# Shaping a minibinder for an HTH hxlR-type domain-containing protein

A lysine stands at one edge of the binding site on this HTH hxlR-type domain-containing protein, placing a positive charge beside a surface rich in leucines. The binder has 69 residues and meets the site with two helices and a tail.

Target sequence: MNAIALFPPPPSLEGPFDATKCPVRDVLDQIGDKWTLLILLTLIPGPSRFSAIQRAVPDISKRMLTQTLRNLERNGMITRKVYATKPPSVEYALAKLGVALLGPVSQLLNWAGEHHADIRTARERFDRAQTAGLMEANDPIA

Starting binder: SDDMSFSELLDEFQAVGRARAAAIEAGDTEEGRELAREYERRRERVEPRLPRYLRLGREHLGLPDQDDQ

Backbone model:
Amino acid sequence: MNAIALFPPPPSLEGPFDATKCPVRDVLDQIGDKWTLLILLTLIPGPSRFSAIQRAVPDISKRMLTQTLRNLERNGMITRKVYATKPPSVEYALAKLGVALLGPVSQLLNWAGEHHADIRTARERFDRAQTAGLMEANDPIA
Amino acid sequence: SDDMSFSELLDEFQAVGRARAAAIEAGDTEEGRELAREYERRRERVEPRLPRYLRLGREHLGLPDQDDQ
């Protein structure tokens, strides 16, 4: 087994639940950021250092990557581990909750990719009907 | 056409994540060491698919393709 740093314990979700918040909305808000999902995807093979994550997603800024990782850690999706090496090294890894989240997320992403053309077609049909209705309203019976 | 969907690739990578989690739970025991070896085997099998997996992920997220010619 690699040291504790490779296999951190999952973060605790202990604490009072806000009964007024919908769990689904909370999770959707967390994953609605495109960087958040991509960073999660990059961590699936195993723990990675900040620089390795940035190489896998070179278009993210260091500031944004730092913020994204901090938010993910705060929400229990990843762990951050400091190893007592020389010099000290830091790795990020999916927590158990983060691994579990990616099943439902992948189904949603795959559905979206498969059906996005259908969504665009429906949107275009609706927009054409609205434009035709607007033109009829703006071209009254003479 | 691609033989593996993003969902299928994610299922494979999630199996790696579950194997890692199981090894962590078992700790530094004989069972834990066996589970850690299973994690490494699963990771090695799926690792060649990582570039395609990330490319599909970027497409689903509307991010630019990072693929060089």

Nothing here is measured in a laboratory: the structures are predicted, and each effect is judged by how the model scores the interface. Each variant is made from and compared with the current lead, initially the starting binder.

## The hydrophobic face and its edges

Q: What does Phe6Val do near the start of the binder's first helix?

A: It is predicted to be harmful. Phe6 rests against the target's Leu41 and Leu109, and with valine the model cannot place the binder reliably. The shorter side chain probably fails to span the two leucines.

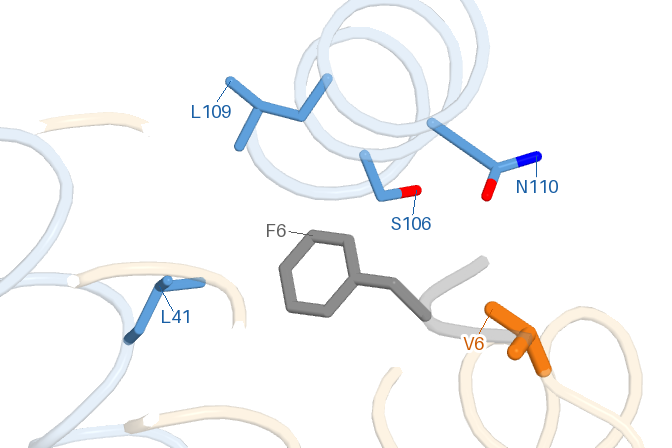
Phe6Val is overlaid on the lead's pose, with the old side chain gray, the new one orange, and target Leu41, Ser106, Leu109 and Asn110 blue. These views use one predicted model apiece and draw its polar contacts as dashes; the description keeps to bonds found in a majority of the models.

Q: How does Arg20Val in the first helix fare with Leu63Glu in the tail?

A: The pair is inferior by the score. Arg20 contacts target Pro47, while Leu63 lies against target Lys34, Trp35 and Leu38. The variant's placement is uncertain. Glutamate may suit that largely nonpolar patch poorly, but either substitution could be responsible.

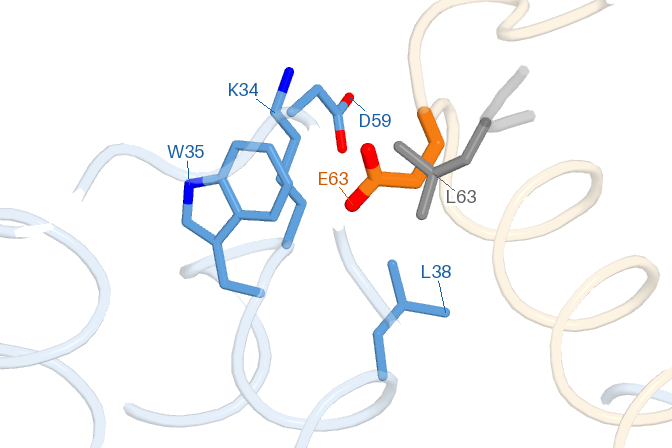
Leu63Glu is shown with target Lys34, Trp35, Leu38 and Asp59.

Q: What about Ala21Asp, in the first helix?

A: This is predicted to be harmful. Ala21 has no consistent partner, yet aspartate leaves the complex poorly defined. A carboxylate may be costly near target Val99, even with target Lys96 nearby.

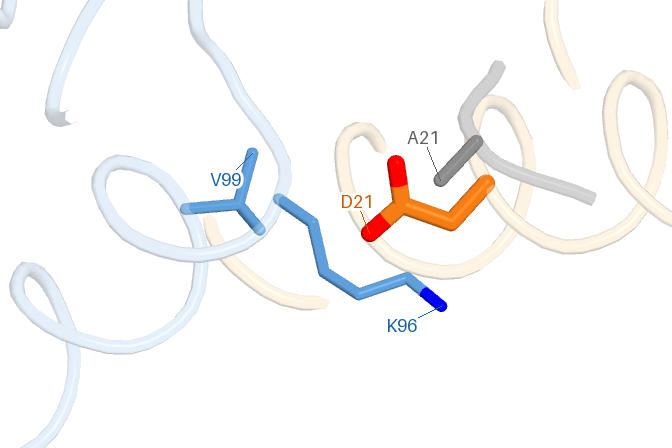
Ala21Asp appears beside target Lys96 and Val99.

Q: How does the second helix respond to Gly57Tyr?

A: By the score, the variant is inferior. Gly57 only grazes target Leu41, and tyrosine yields no dependable arrangement. There may be too little room for a ring.

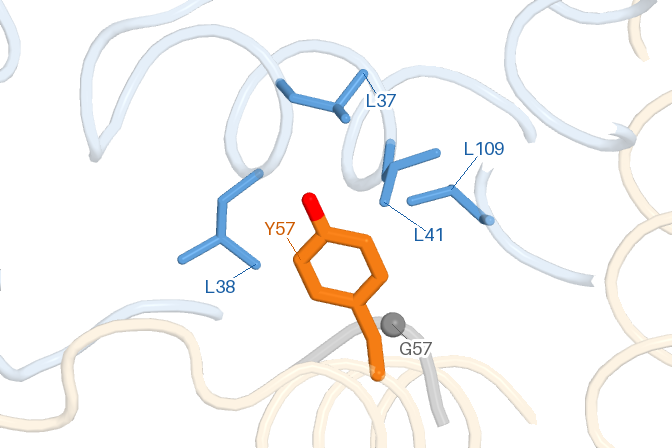
Gly57Tyr is drawn with target Leu37, Leu38, Leu41 and Leu109.

## Along the two helices

Q: What happens when the first helix takes both Gln14Tyr and Ala21Ile?

A: The variant is far superior by the score and becomes the current lead. Gln14 touches target Leu102, whereas Tyr14 also covers target Val99 and Gly103. Ile21 gains contact with target Lys96 and Val99, and binder Glu25 now nestles against that lysine, already its salt-bridge partner. Broader nonpolar coverage plausibly explains the gain, though the credit cannot be divided.

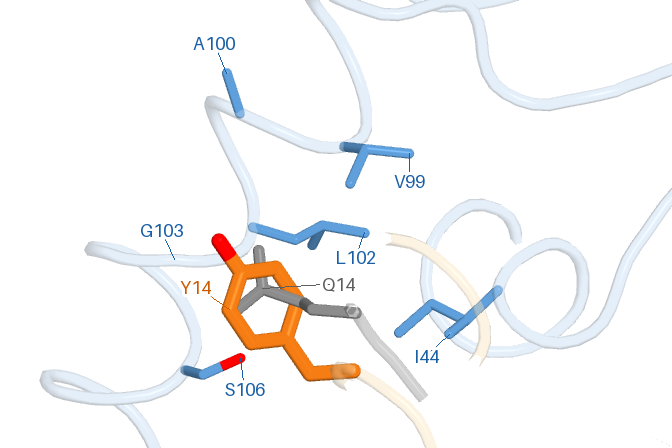
Gln14Tyr is shown among target residues including Val99, Leu102 and Gly103.

Q: What follows from Leu10Ala with Arg20Leu, on the same helix?

A: Together they are predicted to be very harmful. In the current lead, Leu10 meets target Ser106 and Leu109, and Arg20 hydrogen-bonds to the backbone of target Leu94. The variant cannot be placed with confidence. Alanine offers less surface and leucine's side chain cannot hydrogen-bond, so either loss could matter.

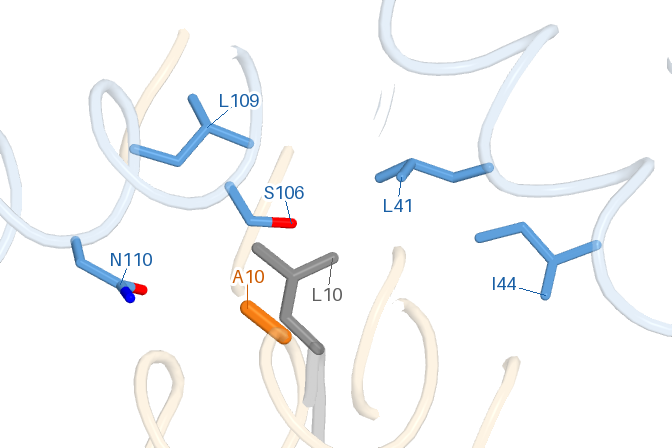
Leu10Ala appears with target residues including Leu41, Ser106 and Leu109.

Q: Where does Leu54Tyr, in the second helix, rank?

A: It is inferior by the score. Leu54 contacts target Thr42, and tyrosine keeps that contact while adding target Ala56. The contacts alone do not explain the decline.

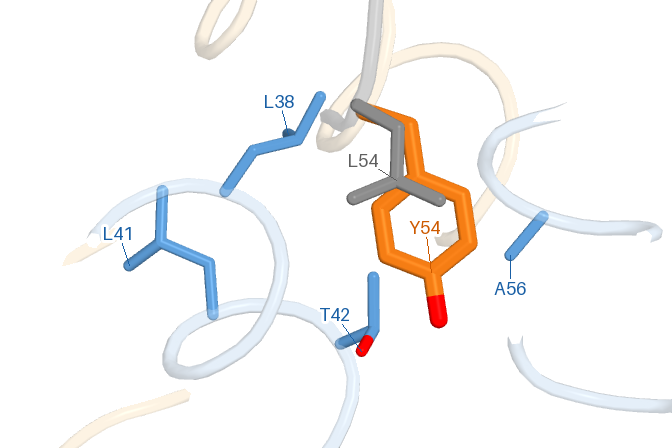
Leu54Tyr is shown with target Leu38, Leu41, Thr42 and Ala56.

## Near the target's Ile44 and Pro45

Q: What is the effect of Val16Glu, midway along the first helix?

A: The substitution is predicted to be very harmful. Val16 leans on target Pro45, and glutamate leaves the binder without a settled position. A charged group is probably a poor partner for proline's nonpolar ring.

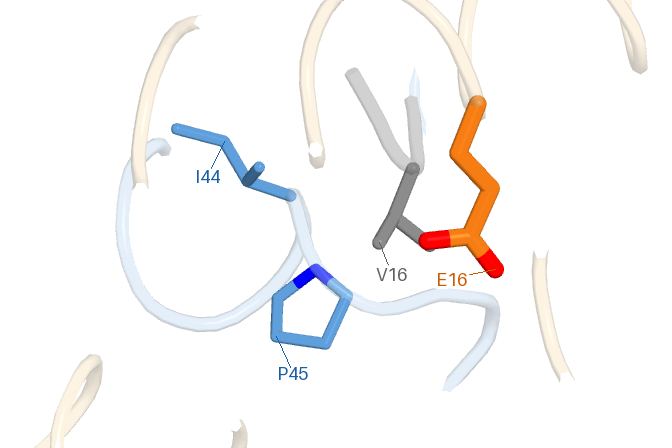
Val16Glu is drawn beside target Ile44 and Pro45.

Q: And Gly17Arg, one position along?

A: The score rates it far inferior. Gly17 lightly brushes target Ile44 and Val99, while the arginine variant has no reliable placement. Glycine likely permits a close approach that a long, charged side chain obstructs.

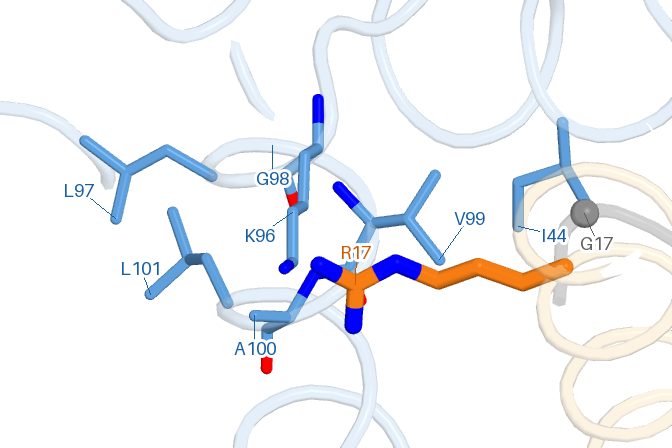
Gly17Arg is overlaid on the lead's pose, near target residues including Ile44, Lys96 and Val99.

Q: Back at position 16, how does Val16Pro fare?

A: It is predicted to be very harmful. Valine's contact with target Pro45 gives way to glancing contacts with target Ile44 and Pro45. Binder Phe13, Glu47 and Leu50 gain contacts, but binder Tyr53 loses target Leu41, and binder Leu63 loses target Trp35. Proline may distort the helix, and both variants here suggest that valine's fit against Pro45 matters.

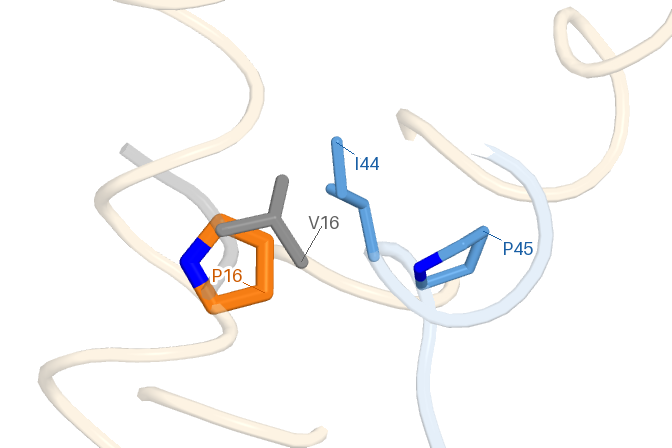
Val16Pro is shown with target Ile44 and Pro45.

## The ends of the interface

Q: What comes of pairing Leu61Trp, late in the second helix, with Asp67Tyr in the tail?

A: This variant is far inferior by the score. Leu61 sits against target Leu37 and Leu38, whereas Asp67 has no lasting contact. With both aromatics, the modelled complex is uncertain. Tryptophan may crowd the leucines, but its effect is not isolated.

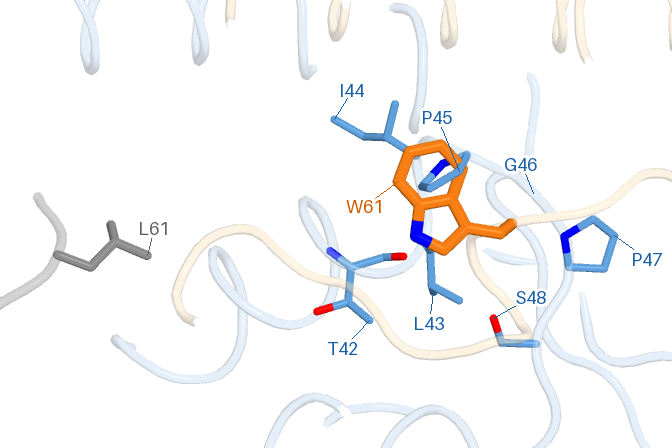
Leu61Trp is overlaid on the lead's pose, with target residues Thr42 through Ser48 drawn.

Q: What does the charge reversal Glu25Arg do, late in the first helix?

A: It is predicted to be very harmful. Glu25 lies against target Lys96 and forms a salt bridge with it. Arginine puts a positive charge there instead, presumably turning attraction into repulsion.

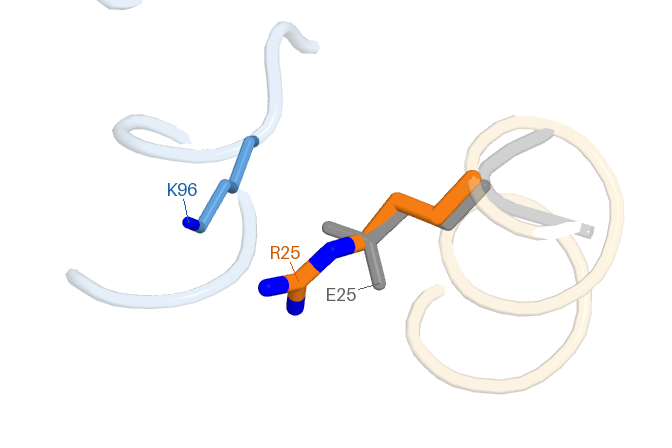
Glu25Arg appears next to target Lys96.

## Across from the target's Leu38 and Leu41

Q: How does Tyr53Leu, in the second helix, compare?

A: It is predicted to be helpful and joins Tyr14 and Ile21 in the current lead. Leucine gives up tyrosine's hydrogen bond to the backbone of target Leu41 but still touches that residue. Binder Phe13, Leu50 and Leu54 gain contacts with target Ile44, Thr42 and Leu41, respectively, while binder Leu10 loses target Leu109 and binder Leu63 loses target Trp35. The smaller side chain may let its neighbours settle closer.

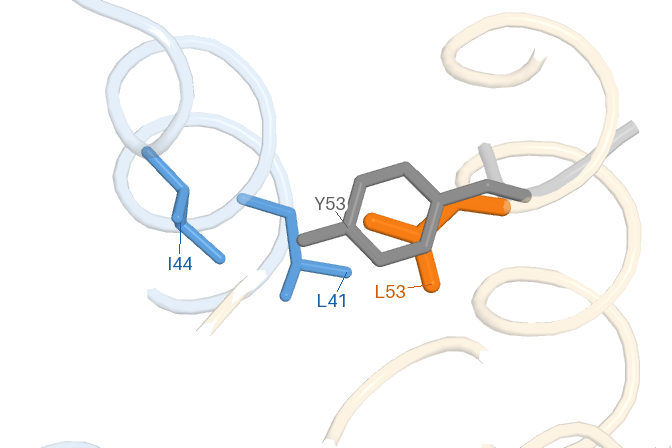
Tyr53Leu is shown beside target Leu41 and Ile44.

Q: What about Arg58Val, farther along that helix?

A: By the score, it is inferior. Both side chains contact target Leu38, but only arginine forms a salt bridge with target Asp59. Losing that pairing is the likely cost.

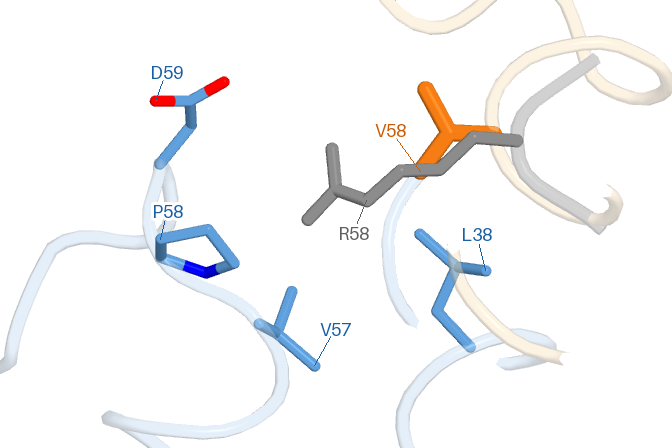
Arg58Val is drawn with target Leu38, Val57, Pro58 and Asp59.

## Along the target's helix from Lys96 to Asn110

Q: How do Ser7Thr and Ile21Tyr fare together in the first helix?

A: They are predicted to be harmful. Thr7 still touches target Asn110 but lacks serine's hydrogen bond to it. Tyr21 retains target Lys96 and Val99, adds Ala95, and hydrogen-bonds to the target backbone at Leu94 and Lys96. The lost bond or the bulkier ring may outweigh those additions, but this variant cannot separate them.

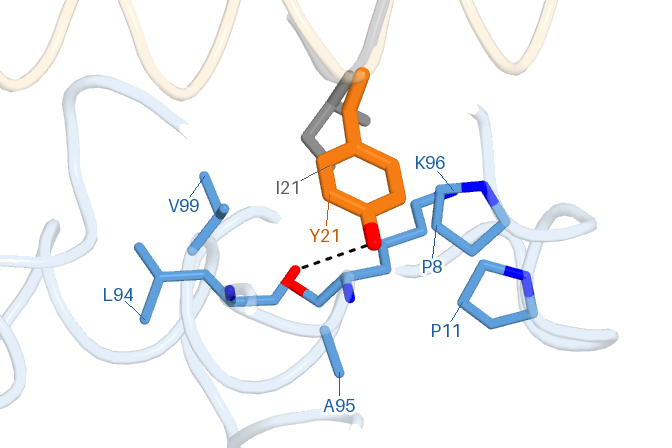
Ile21Tyr is shown with the old binder overlaid on the new pose, near target residues including Leu94, Ala95, Lys96 and Val99.

Q: What does Tyr14Ile do, midway along the same helix?

A: It is superior by the score and is carried forward. Tyrosine spans target Val99, Leu102 and Gly103, whereas isoleucine keeps only Leu102. Binder Asp11 gains a hydrogen bond to target Ser106, and binder Leu63 loses target Leu38. A compact side chain may seat the helix better despite covering less.

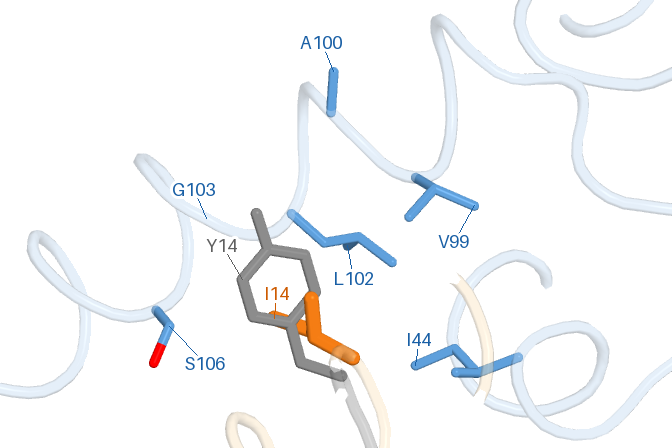
Tyr14Ile appears among target residues including Val99, Leu102, Gly103 and Ser106.

## The whole interface

The best design overall carries Gln14Ile, Ala21Ile and Tyr53Leu. It is far superior to the start by the score, and its interface is predicted with confidence.

Final binder: SDDMSFSELLDEFIAVGRARIAAIEAGDTEEGRELAREYERRRERVEPRLPRLLRLGREHLGLPDQDDQ

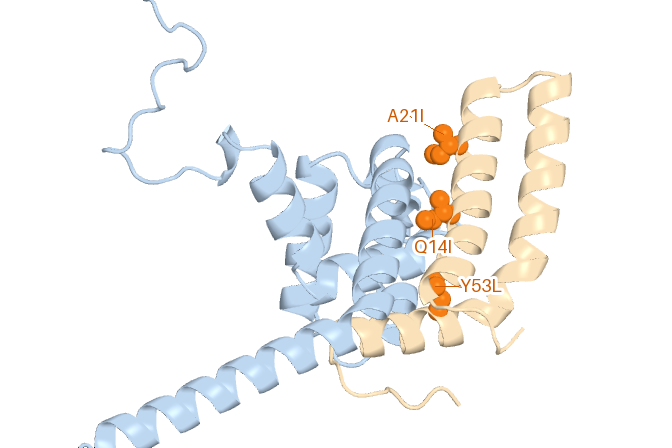
The final complex shows the target in pale blue and the binder in pale orange, with side chains that differ from the start as orange spheres.

Against this target, the predictions favor a closely fitted hydrophobic face. On the binder's first helix, that means aromatic Phe6 and Phe13, aliphatic Leu10, Ile14, Val16 and Ile21, and tiny Gly17. On the second, it means leucines at 50, 53, 54 and 61, with glycine at 57.

They also favor matched polar partners around that face: an acid at binder position 25 for target Lys96, arginine at 58 for target Asp59, and hydrogen-bonding side chains at 7, 11 and 20, although those three are never tested alone.

They disfavor shrinking Phe6, large side chains at 17 or 57, tyrosine at 54, acids at 16 or 21, proline at 16, and breaking either salt bridge. At 14 and 53, they prefer a compact aliphatic side chain to tyrosine, even though the ring makes more contacts of its own.